Target, the Clp protease adapter protein ClpS from Rhodobacterales: MALPLGNTRSMLSNVTLMADRKDNDDNDVGVALDVKPKTKRPPLYKVMILNDDFTPMEFVVMVLERFFGMSHAQSFELMLTVHKKGLAVVGVYSHEIAETKVAQVMDFAQRHQHPLQCTMEKE

Starting antibody Fv: VH: QVQLVQSGGGLVQPGGSLRVSCAASGFTFSDYYMDWVRQAPGKGFEWVGRSRSKALGYTTEYAASVRGRFTISRHTSEDLLYLELNTVKTEDTAVYFCARLPLGGRGSGFGRYPLDIWGQGTMVTVSS VL: DIQMTQSPSSVSASVGDRVIITCRASQGIAEFLAWYQQKPGRAPRLLIYDASKLQSGVPSRFSGRGSGTEFTLTINSLQPEDFATYYCQQTVSSPLTFGGGTKVEIK

The two are predicted to dock like this:
């Protein structure tokens, strides 16, 4: 039973990035002679905590400590920012990590019956 | 009229038990966190514990000094808050107050714990 | 636990005086502090929450300020009904903790 696990990737396809960073697929089709694949950095996502009128301050501090690795002082300051400004960014992650963080926070809040909301958006 | 009216209390021997009651009126009792706070004669206040709202399953929390000896509960259909004092010590001698925590309203932001309505207090004396 | 230290423990004052009471927290609590008034044999009355916000029905001669670890309650022009004991309380976390009180007495 042989398991062929050669996963060599070509790293040269990412050496050159064009200064033209377009999101439109078809608008780039005018480049006829340059065969290098266009590469983009993977998009990053902001994870945010939203204010509400019912979740206890100390629960928000706990969430920030537990799921975002913040010190107590950092967590308190960020909780205060959410409280006063309506929301705050609590971290910036890849799409998959951001989804995991949002799910963890939402599940934890629901299990403790708090209406705390956590969301993500592209940076 | 929003009010908290207390009853119960009195003299109890060390190691004994008693129950203090707090009747709520003029507000939706199930929506509010409720605390017990005590004041020893001539002294300041010590927080005793909390009963959370119905939305949080009426879960409770206790000060370390009373955890395992005191029980907070509600009679939800009659809007009563209870404090059961068990295995009492002379250090438990105090006036016991029930108090209401305001829940956040529209625009209030995250919850914090001032005590906006207080019962009149109930004296508990632990003495041989 | 957050320790609350209150000073002075008592003050003698006359009607019309300005009285200032200080409260200190052992760690930062932002503005999340309440002030209470208690008369002998009575339950406390909430005066101020969030350090500076006046509770409904409380006279405007009461004011509070502060943030972080240091807070004051000011009574402008003391009235006969203001002779009482005053307590601060941090409102941010369990266990809730109170200052030791400041008794305001007739000079």
């Amino acid at each position: 039973m042989a398991l062929p696990l050669g996963n060599t990737r070509s790293m040269l396809s990412n050496v050159t990035l064009m200064a033209d960073r377009k999101d439109n697929d078809d608008n780039d089709v005018g480049v006829a002679l340059d065969v290098k694949p266009k590469t983009k950095r993977p998009p990053l996502y902001k994870v945010m905590i939203l204010n509400d009128d019912f979740t206890p301050m100390e629960f928000v501090v706990m969430v920030l400590e537990r799921f975002f690795g913040m010190s107590h002082a950092q967590s308190f300051e960020l909780m205060l920012t959410v409280h006063k400004k309506g929301l705050a960014v609590v971290g910036v992650y890849s799409h998959e990590i951001a989804e995991t963080k949002v799910a963890q926070v939402m599940d934890f809040a629901q299990r403790h019956q708090h209406p705390l909301q956590c969301t993500m958006e592209k940076e | 009229q929003v009010q908290l009216v207390q009853s119960g209390g009195g003299l109890v021997q060390p190691g004994g038990s008693l129950r203090v009651s707090c009747a709520a009126s003029g507000f939706t009792f199930s929506d509010y966190y409720m605390d017990w706070v005590r004041q020893a004669p001539g002294k300041g206040f010590e927080w005793v514990g909390r009963s959370r709202s119905k939305a949080l399953g009426y879960t409770t929390e206790y000060a370390a000094s009373v955890r395992g000896r005191f029980t907070i509960s509600r009679h939800t259909s009659e809007d009563l808050l209870y404090l059961e004092l068990n295995t009492v010590k002379t250090e438990d001698t105090a006036v016991y107050f029930c108090a209401r925590l305001p829940l956040g309203g529209r625009g209030s932001g995250f919850g914090r714990y001032p005590l906006d309505i207080w019962g009149q207090g109930t004296m508990v004396t632990v003495s041989s | 636990d957050i320790q609350m230290t209150q000073s002075p423990s008592s003050v003698s004052a006359s009607v019309g005086d300005r009285v200032i009471i200080t409260c200190r927290a052992s760690q930062g609590i932002a503005e999340f502090l309440a002030w209470y008034q208690q008369k002998p044999g009575r339950a406390p009355r909430l005066l101020i929450y969030d350090a500076s916000k006046l509770q409904s029905g409380v006279p405007s001669r009461f004011s509070g300020r502060g943030s972080g670890t240091e807070f004051t309650l000011t009574i402008n022009s003391l009235q006969p009904e203001d002779f009482a004991t005053y307590y601060c309380q941090q409102t941010v976390s369990s266990p809730l903790t109170f200052g030791g009180g400041t008794k305001v007495e007739i000079k």

The site on ClpS comprised loop residues N51–P56 and Q113–L116, strand residue L50, and helical positions including M57, E58, V60, H72, F76, M79, L80 and V82–K84. Binder residues are prefixed H: (heavy) or L: (light) and numbered sequentially along each chain; target residues have no prefix. All structures and binding outcomes were computed, not measured in the laboratory. Each candidate was made from, and compared with, the best design so far, the incumbent.

The first candidate carried H:G105Q in CDR-H3, where the glycine only grazed D53. The predicted effect on binding was a large improvement, and the substitution was kept. Glutamine also only grazed D53, while L:S93 gained contact with E58. Replacing a flexible glycine may have steadied the loop, since the glutamine's own contacts did not explain the gain.

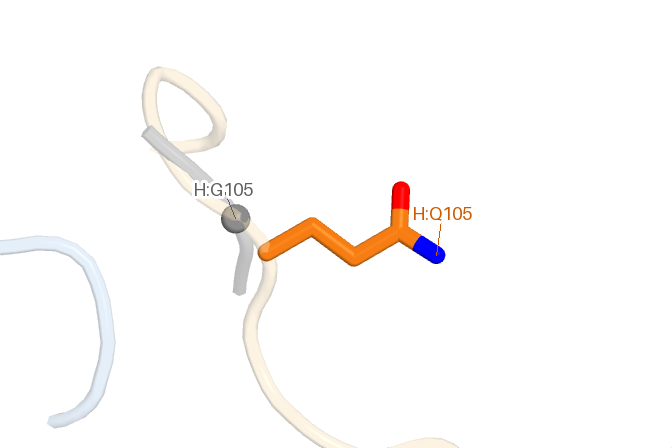
H:G105Q, with no target residue near enough to draw; in close-ups the old side chain is gray, the new one orange and target residues blue. Here and below, any dashes link polar atoms that lie close in one sampled model; the description keeps to bonds found in a majority of the models.

L:S94A altered a CDR-L3 serine whose backbone hydrogen-bonded to E58. Modelled binding deteriorated sharply. The bond was lost, and alanine hardly reached E58. Because alanine retains the same backbone groups, the serine hydroxyl probably helped position this segment against the carboxylate.

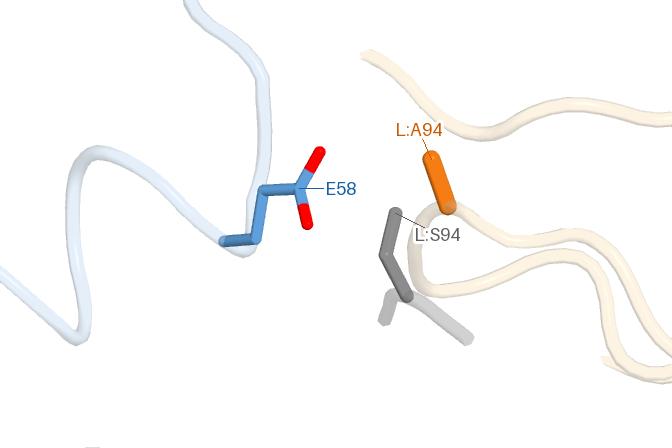
L:S94A with target residue E58.

H:G109A added a methyl group in CDR-H3, where the glycine backbone hydrogen-bonded to D53. Predicted binding fell far below the incumbent's. The complex could not be modelled reliably, so no new contacts were assigned. The position may lack room for a side chain, or require backbone angles that favor glycine.

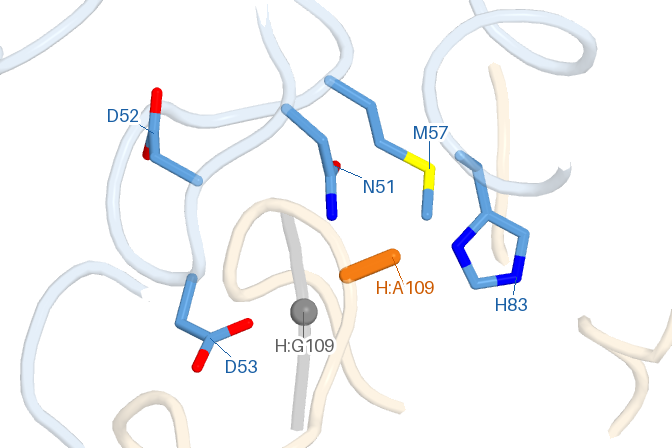
H:G109A with target residues N51, D52, D53, M57 and H83.

Next evaluated was H:R50K, at a CDR-H2 arginine with no consistent target contact. The result was a much looser predicted binder. Lysine kept the charge and likewise made no consistent contact, leaving the loss unexplained at the interface. Arginine's guanidinium group may have supported neighboring loops within the antibody.

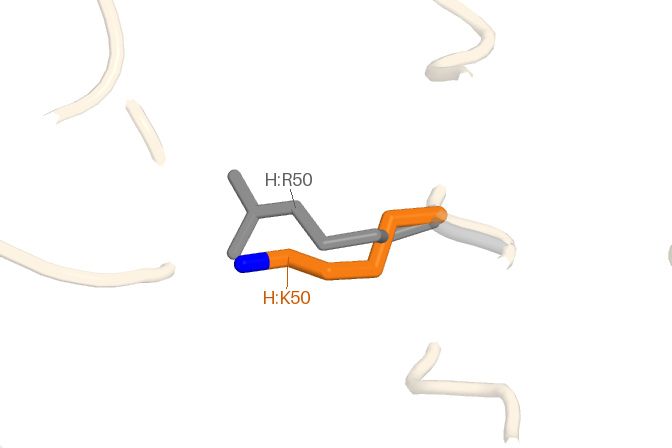
H:R50K, with the old binder superposed on the new pose and no target residue near enough to draw.

H:A55R replaced a CDR-H2 alanine that lay in marginal contact with Q113. The substitution boosted computed binding and was carried forward. Arginine brushed F54, Q113 and P115, and L:S94 gained a side-chain hydrogen bond to E58. With such light local contacts, a small adjustment of the overall pose may have contributed.

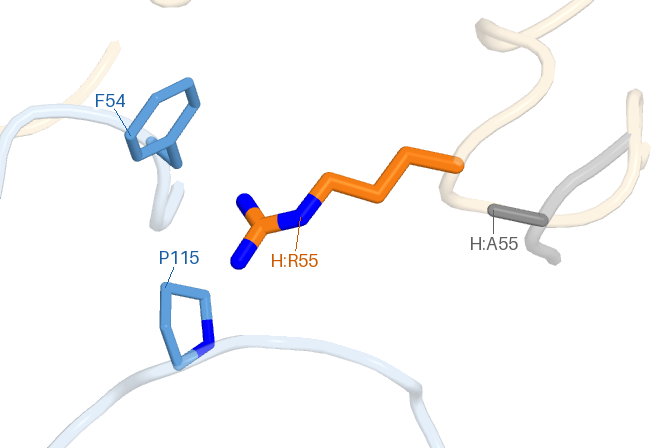
H:A55R with target residues F54 and P115.

H:F110Y modified the CDR-H3 phenylalanine enclosed by N51, D52, T55, M57, V60, M79, V82, H83 and L116, with its backbone hydrogen-bonded to N51, D52 and H83. According to the model, binding decreased, and phenylalanine was retained. Tyrosine preserved these contacts and added a hydrogen bond to the L50 backbone. That bond presumably did not repay the cost of fitting and burying a hydroxyl in a largely hydrophobic pocket.

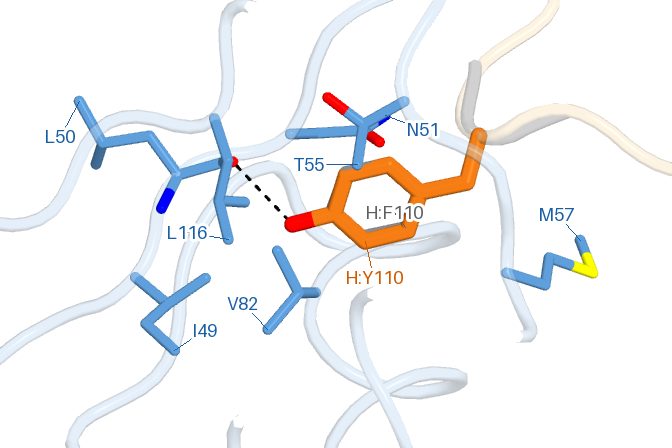
H:F110Y with target residues I49, L50, N51, T55, M57, V82 and L116.

H:R112Q changed a CDR-H3 arginine that rested against M57. The predicted effect was a large reduction in binding. Glutamine still contacted M57 and H:L56 gained packing against Q113, but H:Y113 lost its hydrogen bond to E58. Arginine's length or charge may have helped organize the loop around that bond.

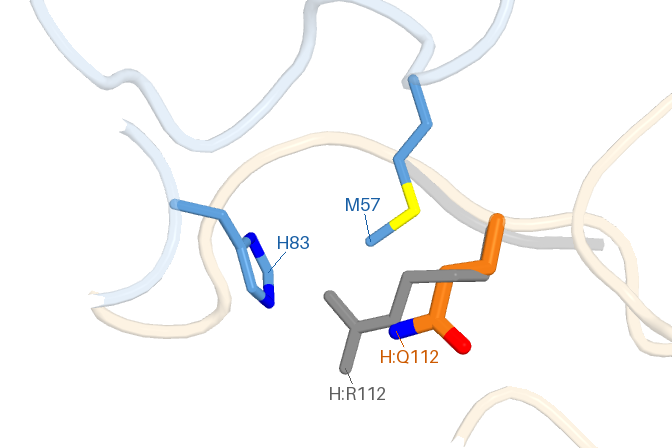
H:R112Q with target residues M57 and H83.

H:G109F placed an aromatic ring at the glycine whose backbone bonded to D53. Computed binding deteriorated greatly. As with alanine, no reliable binding arrangement emerged. The similar results with a small and a large side chain suggested a need for glycine itself.

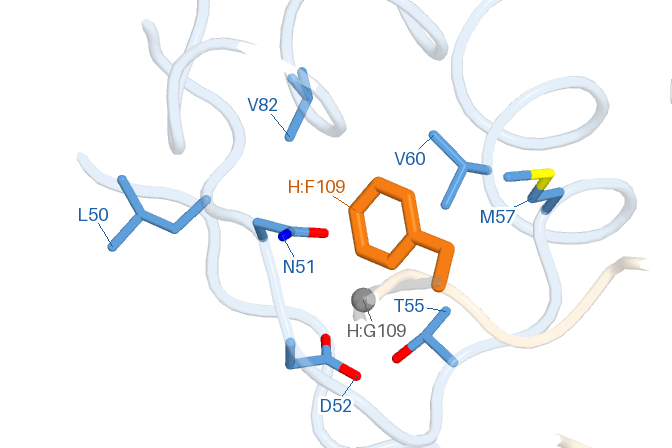
H:G109F with target residues L50, N51, D52, T55, M57, V60 and V82.

H:F110W enlarged the ring in the pocket lined by M57, V60, M79, V82 and L116. Predicted binding was well down on the incumbent. Tryptophan reached I49 and L50 and formed side-chain hydrogen bonds to N51 and D52, but lost its contacts with M57 and H83. The H:Y113–E58 hydrogen bond and the L:E31–K84 salt bridge also disappeared. The indole was probably too bulky to enter without displacing the surrounding interface.

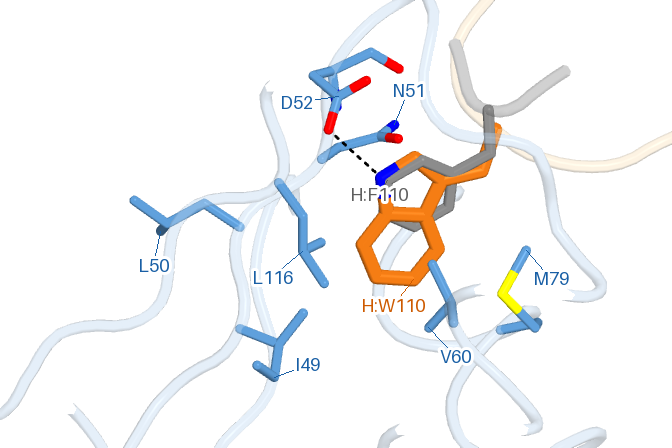
H:F110W with target residues I49, L50, N51, D52, V60, M79 and L116.

H:Y113L replaced a CDR-H3 tyrosine that lay against P56 and E58 and hydrogen-bonded to the latter. This candidate was predicted to bind far more loosely. Leucine kept only the packing against E58. Although H:R55 gained contact with Q113, the H:F110–N51 and L:Q27–H72 hydrogen bonds and the L:A30–F76 contact were lost. A shorter, nonpolar side chain apparently could not substitute for the ring and its hydroxyl.

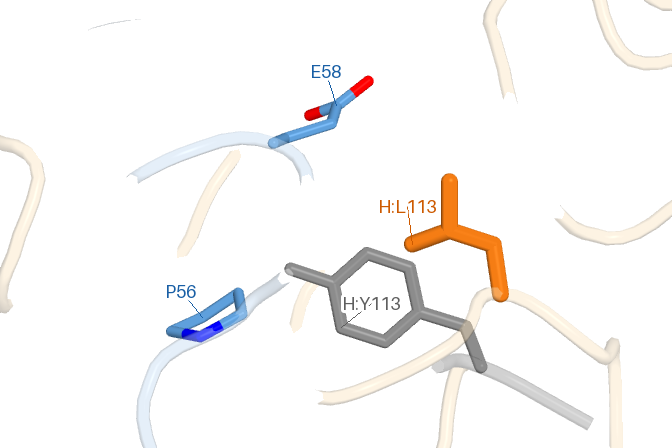
H:Y113L with target residues P56 and E58.

L:V92L lengthened a CDR-L3 valine that touched M57 and F76. It did not appreciably alter predicted binding and was not adopted. Leucine touched the same residues; a backbone hydrogen bond appeared between H:G104 and D53, while the L:Q27–H72 bond was lost. This hydrophobic patch seemed to accept either aliphatic side chain.

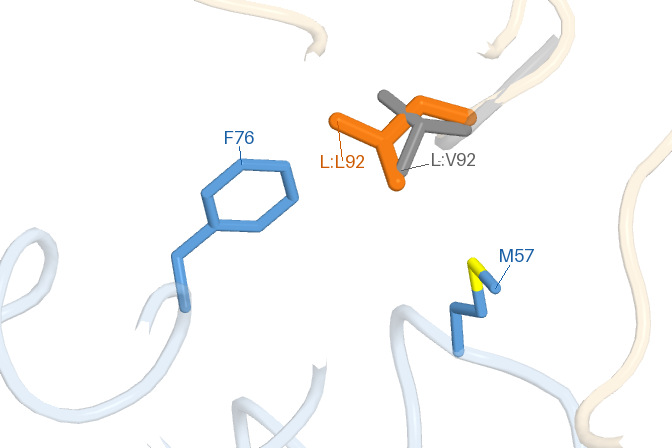
L:V92L with target residues M57 and F76.

H:G111M added a side chain at the CDR-H3 glycine that formed backbone-to-backbone hydrogen bonds with T55 and M57. According to the model, binding increased, and this candidate became the incumbent. Methionine preserved those bonds without establishing further contacts, so the source of the gain was unclear. It may have restricted the backbone toward its bound conformation.

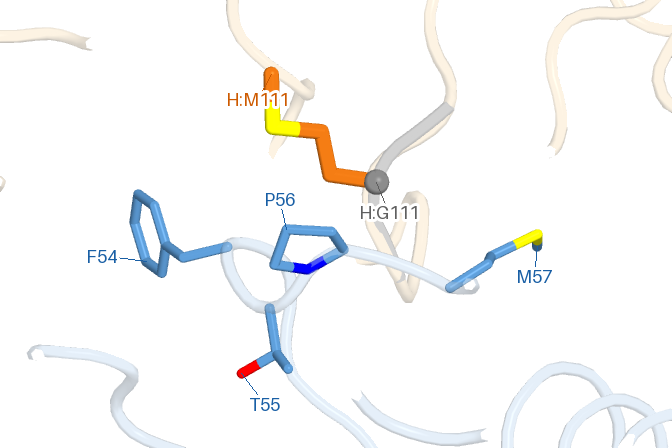
H:G111M with target residues F54, T55, P56 and M57.

H:Y113R introduced a positive charge at the tyrosine that packed against P56 and bonded to E58. The computed effect was a large reduction in binding. Arginine formed a salt bridge with E58 and H:L56 gained contact with Q113, but the P56 packing and the L:S94 side-chain bond to E58 were lost. Both leucine and arginine had forfeited P56, suggesting that the ring's fit mattered more than complementary charge.

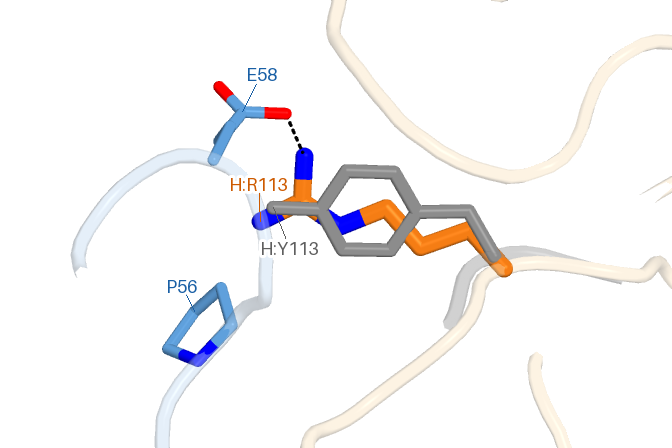
H:Y113R with target residues P56 and E58.

H:R55T shortened the CDR-H2 arginine, which in the incumbent hydrogen-bonded to the Q113 backbone. Predicted binding remained comparable, and arginine stayed. Threonine made only slight contact with Q113. The bond therefore appeared dispensable, and the earlier gain over alanine was unlikely to have required a positive charge.

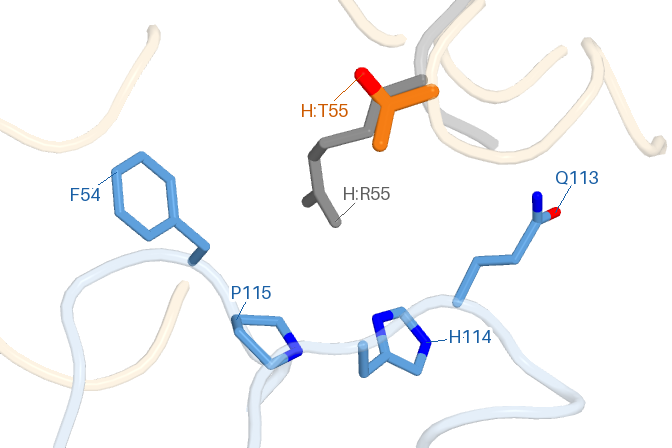
H:R55T with target residues F54, Q113, H114 and P115.

L:A30E placed a carboxylate in CDR-L1, where alanine sat against F76 and L80. Modelled binding was lower than the incumbent's. Glutamate retained L80 but not F76; H:M111 gained contact with P56, while the L:Q27–H72 bond and L:E31–K84 salt bridge were lost. The charge probably suited this nonpolar surface poorly and may have disturbed the adjacent L:E31.

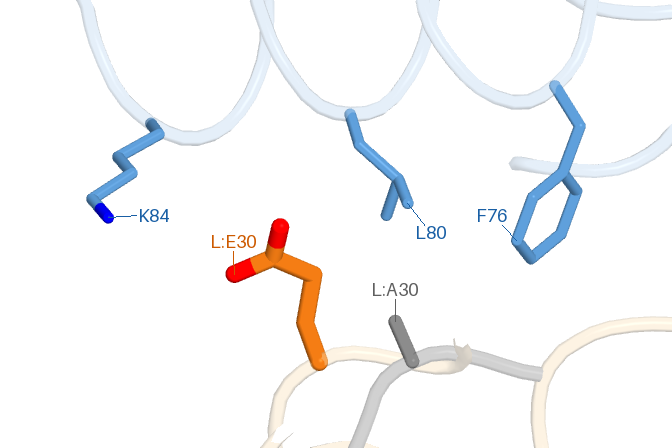
L:A30E with target residues F76, L80 and K84.

The best design overall carried H:A55R/H:G105Q/H:G111M. It had a confidently modelled interface and was predicted to bind far better than the starting Fv.

Final sequence: VH: QVQLVQSGGGLVQPGGSLRVSCAASGFTFSDYYMDWVRQAPGKGFEWVGRSRSKRLGYTTEYAASVRGRFTISRHTSEDLLYLELNTVKTEDTAVYFCARLPLGQRGSGFMRYPLDIWGQGTMVTVSS VL: DIQMTQSPSSVSASVGDRVIITCRASQGIAEFLAWYQQKPGRAPRLLIYDASKLQSGVPSRFSGRGSGTEFTLTINSLQPEDFATYYCQQTVSSPLTFGGGTKVEIK

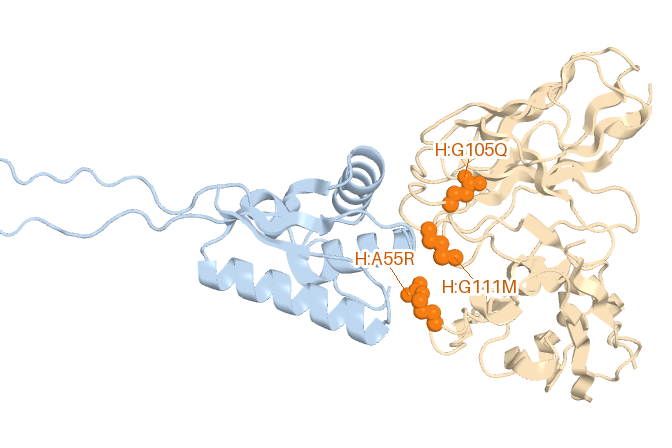
The final complex, with the target pale blue, the binder pale orange and side chains that differ from the start as orange spheres.

The predictions favored an interface centered on phenylalanine at H:110, filling the pocket formed by M57, V60, M79, V82 and L116. Backbone hydrogen bonds from H:107–111 to N51, D52, D53, T55, M57 and H83 surrounded this anchor. Glycine was preferred at H:109, whereas glutamine at H:105 and methionine at H:111 improved on it. Near E58, the preferred residues were tyrosine at H:113, which also covered P56, and serine at L:94. The F76/L80 surface suited nonpolar partners, namely alanine at L:30, phenylalanine at L:32 and valine or leucine at L:92, with L:E31 pairing with K84 alongside. Arginine was favored at H:50 and H:112, while H:55 accepted arginine or threonine. The changes to avoid, by these predictions, were a larger or more polar ring at H:110, a side chain at H:109, a carboxylate at L:30, and trading the H:113 tyrosine for leucine or for arginine's salt bridge.